The target is plastocyanin from Isosphaeraceae.

Target sequence: MKYLFLFPAACVLILVGSPRGSAAEQNGDNPSETKAITVTAKSLSFDPKKLEVHVGDTVVWTNQARTKHTATSDDEGKTFDTNEIAPGKSSKSVKFEREGEFRYHCKVHGKTMSGTIVVKARAK

Starting nanobody, numbered sequentially along its chain: QVQLQESGGGLVQAGGSLRLSCAASGSITDDYSMTWYRQAPGKQREWVATMFGDGETFYASSVEGRFTLSRDNAKNTVYLQMNSLKPEDTAVYYCNLFDGGDDYWGQGTQVTVSS

The predicted pose of the binder on its target:
Amino acid sequence: MKYLFLFPAACVLILVGSPRGSAAEQNGDNPSETKAITVTAKSLSFDPKKLEVHVGDTVVWTNQARTKHTATSDDEGKTFDTNEIAPGKSSKSVKFEREGEFRYHCKVHGKTMSGTIVVKARAK
Amino acid sequence: QVQLQESGGGLVQAGGSLRLSCAASGSITDDYSMTWYRQAPGKQREWVATMFGDGETFYASSVEGRFTLSRDNAKNTVYLQMNSLKPEDTAVYYCNLFDGGDDYWGQGTQVTVSS
Repeated sequence: MKYLFLFPAACVLILVGSPRGSAAEQNGDNPSETKAITVTAKSLSFDPKKLEVHVGDTVVWTNQARTKHTATSDDEGKTFDTNEIAPGKSSKSVKFEREGEFRYHCKVHGKTMSGTIVVKARAK
Repeated sequence: QVQLQESGGGLVQAGGSLRLSCAASGSITDDYSMTWYRQAPGKQREWVATMFGDGETFYASSVEGRFTLSRDNAKNTVYLQMNSLKPEDTAVYYCNLFDGGDDYWGQGTQVTVSS
């Protein structure tokens, strides 16, 4: 016998059933519903570094680092620029309205702190 | 200091196939992306497909199912296999390598699909 005891699932006590209007997470009625997605800005990185979204989705950057950041598209911000995001704060929402590959970086830390948003068409 | 060389463009009839190559010379990291764009006369450049260094690929909806990215790491080359070509695929195709915050561009290769 390779196992002499079993641990039951230990997450029983965490009823983080925060009732933040739990119906708001149900998407059964609107098959074309767009989503809001968060990217985390860390000390010198974006997490996730590459993010797939669909046309019409929005993205918000949340800064968990101790320094200011931006998420600025690599066309000198012409496609999007969050401007400065203070430590502990979130950016404005950025909406993506066409398919593409949109590279971006932090203007404060240069292009070595970079990410990519891949925007795909919605499935039929 | 990366240099890119595209090849494989040409004239083909609708329904035909071509394979484009983008060969990179120089040092690249494992955290790169290689992207094909295309630009038809009088139109803005449009995204076609992207391969990341971990091998993950993404395609524009207009080409998904018809175009396939692959690579040969021994040759530092990414390929775009283009099947079931349509006249609207006619464009100059550019490869782009993004690595370590730097962009590198090839010269472009013409693809012409006749009806």

All structures and outcomes here are computed predictions, not laboratory measurements.

## Design 1: T50K

Predicted binding strength for the T50K variant seems lower than for the starting design. The binder's Thr50, in CDR2, only grazes the target's Glu101. Lysine could in principle pair with that acid, but the variant has no reliable predicted pose, perhaps because the long side chain lacks room. The starting design remains the incumbent, the best so far.

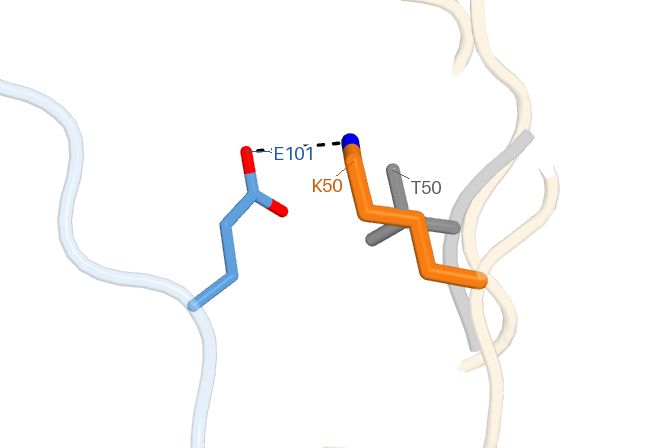
T50K beside target Glu101, with the old side chain gray, the new one orange and the target blue. Each close-up shows one of several predicted models, with close polar atoms joined by dashes; some don't hold up in repeat predictions, and the text doesn't count them.

## Design 2: F98Y

The model suggests that F98Y leaves affinity for the target higher than before. In CDR3, Phe98 lies against the target's Arg103. Tyrosine keeps that contact and adds a hydrogen bond to the target's Asp74. The two side chains differ only by a hydroxyl, so this bond is the likely source of the gain. F98Y is carried forward.

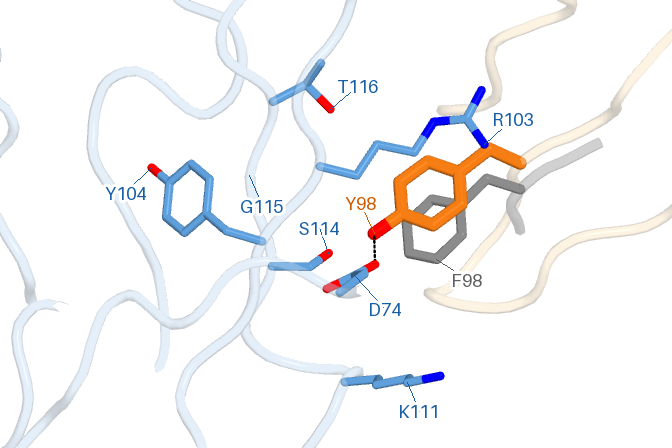
F98Y among target residues including Asp74 and Arg103.

## Design 3: F52E and Y59H

Predicted affinity for the variant with F52E and Y59H goes down sharply. In CDR2, Phe52 rests on the target's Lys50, Thr116 and Val118, while the binder's Tyr59 makes no lasting contact. The variant cannot be placed with confidence. Putting a charge against the nonpolar parts of those strand residues is the likelier cause, though the edits are not tested separately. Neither is kept.

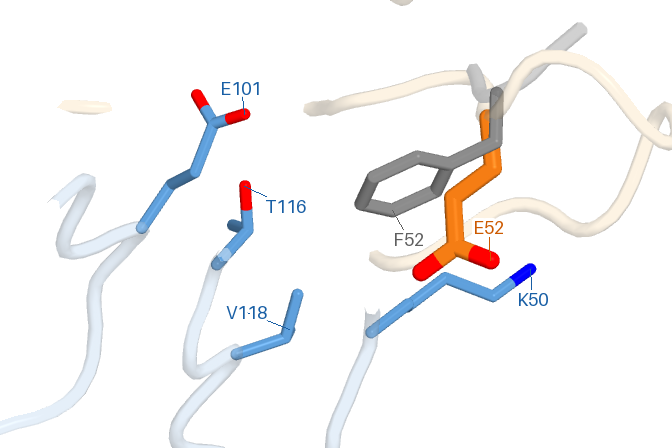
F52E laid onto the incumbent's pose, near target Lys50, Thr116 and Val118.

## Design 4: E56V and Y98F

Carrying E56V and Y98F, the nanobody is predicted to be a weaker binder than the incumbent. Valine cannot form the salt bridge from CDR2's Glu56 to the target's Lys50, and phenylalanine lacks the hydroxyl that reaches the target's Asp74. No dependable pose emerges. Undoing F98Y could account for the decline, so the effect of valine remains unclear. The incumbent stands.

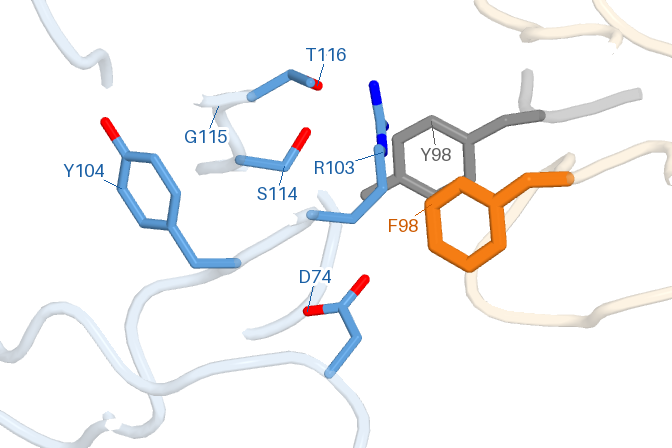
Y98F with target residues including Asp74 and Arg103.

## Design 5: E56K

E56K is expected to leave the binder holding the target about as tightly as before. The salt bridge to the target's Lys50 disappears, and the new lysine finds no steady partner. That even a charge reversal is tolerated suggests this bridge contributes little, possibly because the binder's Asp54 also pairs with Lys50. The incumbent keeps Glu56.

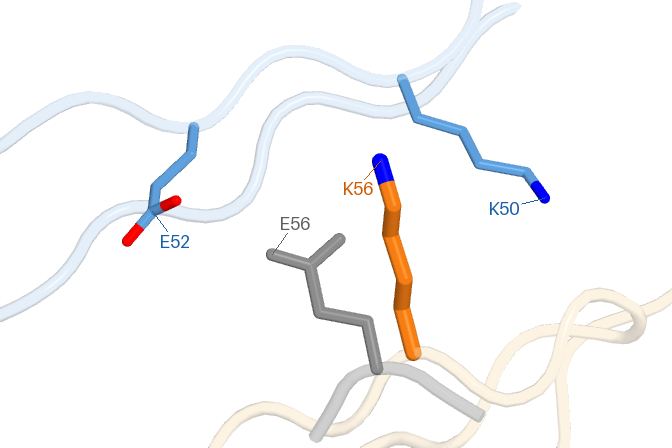
E56K near target Lys50 and Glu52.

## Design 6: T50R, F52N and N96W

With T50R, F52N and N96W, the binder may well bind far less avidly, according to the prediction. In the incumbent, Thr50 hydrogen-bonds to the target's Glu101, and CDR3's Asn96 to the target's Arg103. Both small polar residues become bulky just as the binder loses its Phe52 ring, and no convincing pose remains. Crowding and lost packing may both contribute. All three edits are dropped.

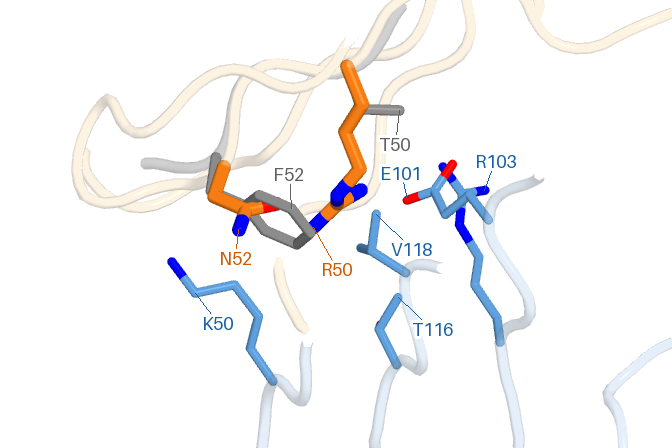
F52N and T50R laid onto the incumbent's pose, near target Lys50, Glu101, Arg103 and Val118.

## Design 7: F52P, E56F and Y59S

Computed binding strength for the variant with F52P, E56F and Y59S is far lower than for the incumbent. These CDR2 edits remove the ring that covers the target's Thr116 and Val118, a salt bridge to its Lys50, and a tyrosine with no stable target partner. Proline may also distort the loop. With the pose uncertain, no single edit can be blamed, and none is kept.

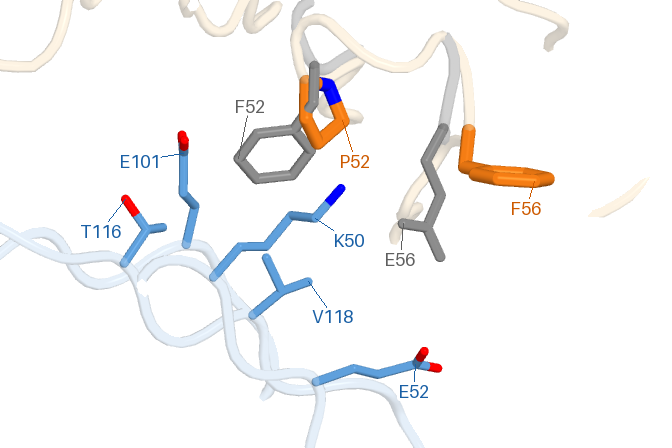
F52P and E56F superimposed on the incumbent's pose, near target Lys50, Glu52, Thr116 and Val118.

## Design 8: D31Q, S33Y and F52D

The model suggests that D31Q, S33Y and F52D leave affinity much lower than before. In CDR1, Asp31 forms a salt bridge with the target's Lys49, and Ser33 hydrogen-bonds to the target's Glu101 and Arg103. The variant, which has no reliable pose, neutralizes the first and greatly enlarges the second. It also replaces the binder's Phe52, a loss that accompanies a steep fall each time, though always alongside other edits. The incumbent is unchanged.

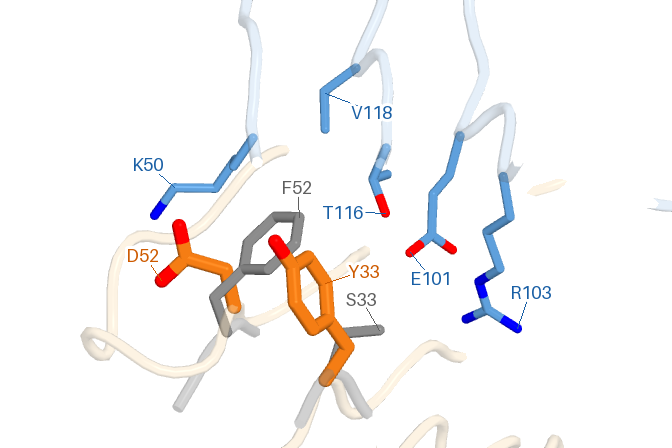
S33Y and F52D laid onto the incumbent's pose, near target Lys50, Glu101, Arg103 and Val118.

## Design 9: T35F

Predicted affinity for the T35F variant goes down steeply. The binder's Thr35, in CDR1, hydrogen-bonds to both Glu101 and Arg103 of the target. A phenyl ring can make neither bond and is probably too large for this polar spot, which would explain why the variant finds no settled pose. Thr35 stays.

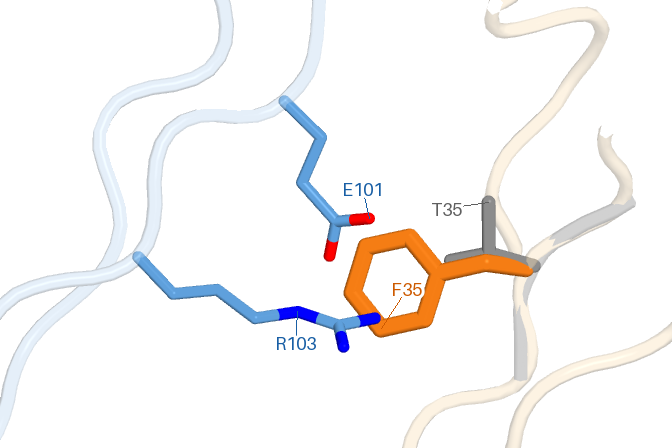
T35F superimposed on the incumbent's pose, beside target Glu101 and Arg103.

## Design 10: Y32S, Y98L and G101D

Carrying Y32S, Y98L and G101D, the nanobody is expected to be a much weaker binder than the incumbent. Its Tyr32 has no steady target contact, and its Gly101 only brushes the target's Lys111. The clearest loss is Tyr98, since leucine offers neither a flat ring for the target's Arg103 nor a hydroxyl for its Asp74. The pose is uncertain, however, and the other edits could alter loop shape. None is carried forward.

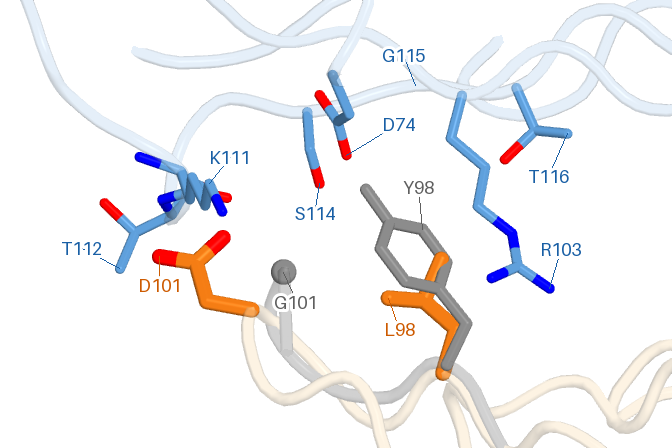
Y98L and G101D laid onto the incumbent's pose, near target Asp74, Arg103 and Lys111.

## Design 11: E56K, T57L and Y98L

E56K, T57L and Y98L are predicted to leave the binder holding the target far less tightly. E56K alone makes little difference, and CDR2's Thr57 has no lasting target contact. Suspicion again falls on losing Tyr98's contacts with the target's Asp74 and Arg103, although without a trustworthy pose or a separate test, T57L cannot be cleared. The incumbent stands.

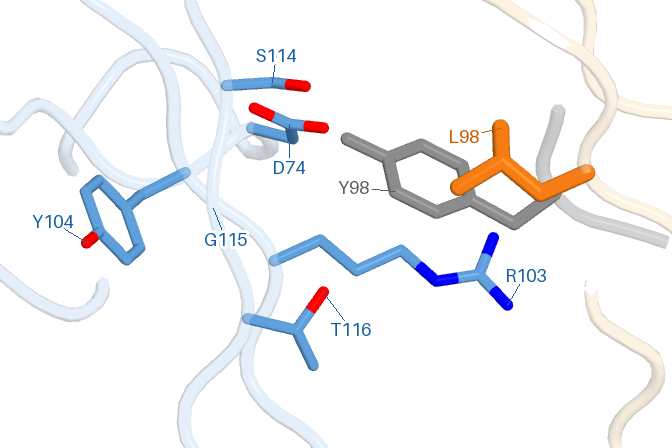
Y98L among target residues including Asp74 and Arg103.

## Design 12: T35S

With T35S, the modelled binder may well bind the target more avidly. Serine hydrogen-bonds to the target's Glu101 and Arg103 just as threonine does, so the contacts do not explain the gain. Shedding a methyl group may ease a tight fit, a reading consistent with the result for phenylalanine here. T35S joins F98Y in the incumbent.

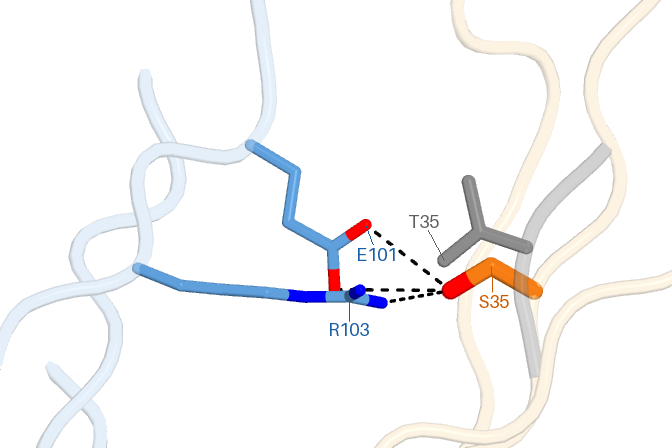
T35S beside target Glu101 and Arg103.

## Design 13: T29S and Y98W

Predicted binding strength for the variant with T29S and Y98W seems far higher than for the incumbent. Tryptophan keeps a hydrogen bond to the target's Asp74 and the packing against Arg103, while its broader ring also reaches the target's Ser114 and Gly115. Next door, the binder's Asp99 gains a salt bridge to the target's Lys111. Position 29 in CDR1 has no steady contact before or after, so Y98W is the more plausible cause, though it is not isolated. Both edits are kept.

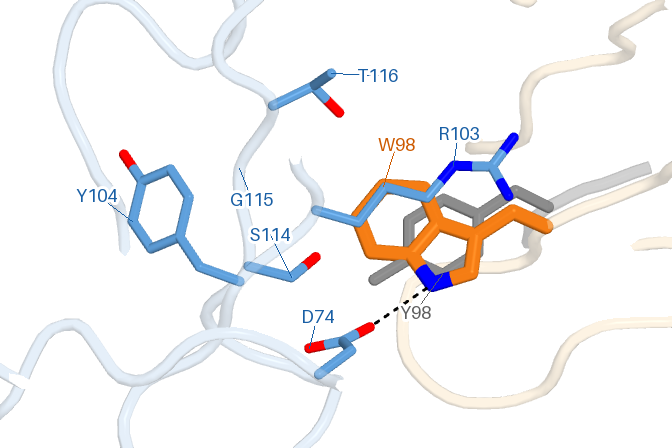
Y98W with target residues including Asp74, Arg103, Ser114 and Gly115.

## Design 14: D103L

The model suggests that D103L leaves affinity about where it was. The binder's Asp103, in CDR3, forms a salt bridge with the target's Arg103, which leucine scarcely reaches. Several other binder residues already engage that arginine, which may make the bridge dispensable. The incumbent retains Asp103.

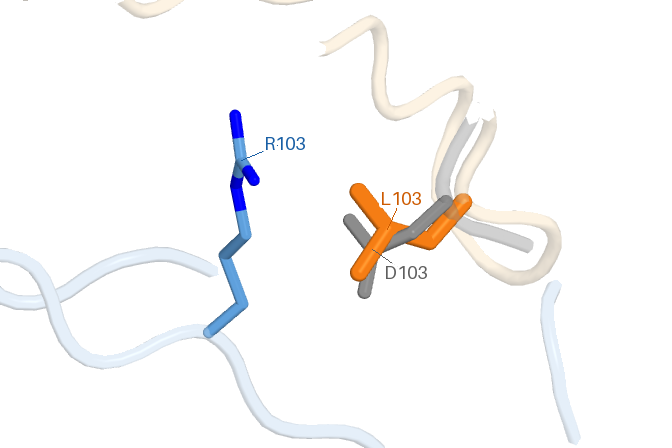
D103L beside target Arg103.

## Design 15: E56Y

Predicted affinity for the E56Y variant goes down sharply. The binder's Glu56 lies against the target's Lys50 and forms a salt bridge with it, whereas the tyrosine variant has no dependable pose. Losing the bridge seems insufficient as an explanation, since E56K is tolerated in an earlier incumbent. A rigid ring may fit poorly where a flexible lysine can swing away. Glu56 stays.

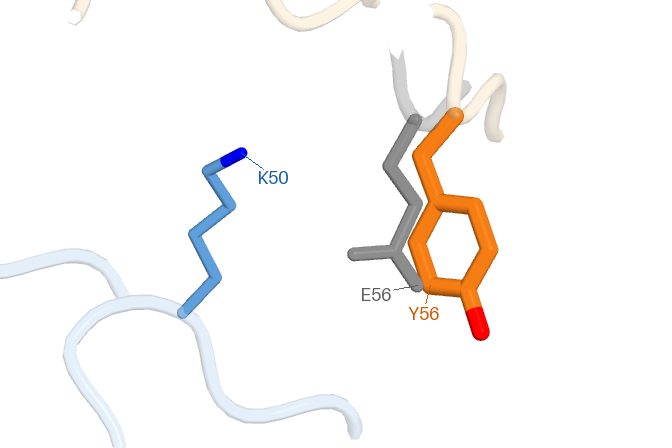
E56Y beside target Lys50.

## Design 16: D99N, G100Y and G101V

Carrying D99N, G100Y and G101V, the nanobody is predicted to be a stronger binder than the incumbent. The two CDR3 glycines make only glancing contacts. In their place, Tyr100 lies against the target's Lys49, Arg103, Ser114 and Gly115 and hydrogen-bonds to its Thr116, while Val101 rests on the target's Lys111.

There are costs. Asn99 gives up the salt bridge to that lysine, and the binder's Asp31, Ser33 and Trp98 lose their polar links to the target's Lys49, Arg103 and Asp74, respectively. The added packing appears to outweigh these losses, though no edit can be credited alone. All three are kept.

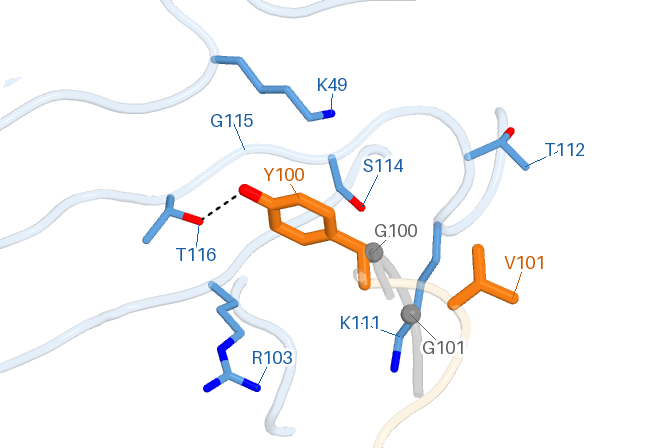
G100Y and G101V among target residues including Lys49, Arg103, Lys111 and Thr116.

## What the predictions favor

The best design overall is design 16, which differs from the start by T29S, T35S, F98W, D99N, G100Y and G101V. Its predicted binding is far stronger than the starting design's, and its interface is modelled with confidence.

Final sequence: QVQLQESGGGLVQAGGSLRLSCAASGSISDDYSMSWYRQAPGKQREWVATMFGDGETFYASSVEGRFTLSRDNAKNTVYLQMNSLKPEDTAVYYCNLWNYVDDYWGQGTQVTVSS

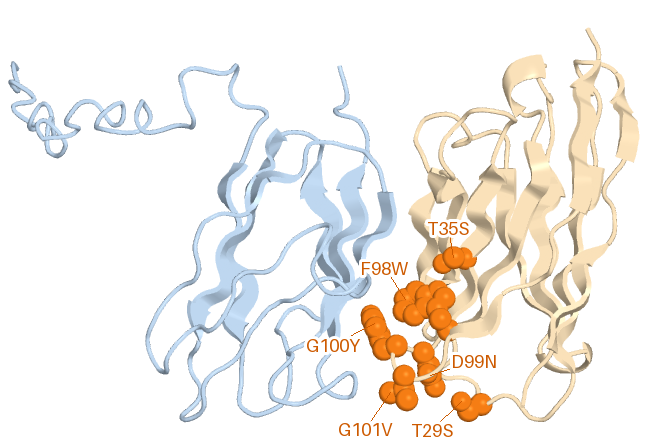
The whole final complex, with the target pale blue, the binder pale orange and the side chains that differ from the start as orange spheres.

The predictions favor aromatic side chains spread across the target's strands. The binder's Trp47, Phe52 and Phe58 gather around the target's Val118. Of these only Phe52 is edited, and every design lacking it fares much worse, always with other edits present. In CDR3, the preference is for a large ring at position 98 against the target's Arg103, with tryptophan in the best designs, and for Tyr100 and Val101 as part of the reworked loop.

Facing the target's Glu101 and Arg103, the predictions favor small hydrogen-bonding side chains: the binder's Ser35, Thr50 and Asn96. Individual salt bridges seem to matter less, since those from binder positions 56 and 103 can each be lost with little predicted change. The binder edits to avoid are bulk at position 35, a long basic side chain at 50, an aromatic ring at 56, and loss of the ring at 52 or 98.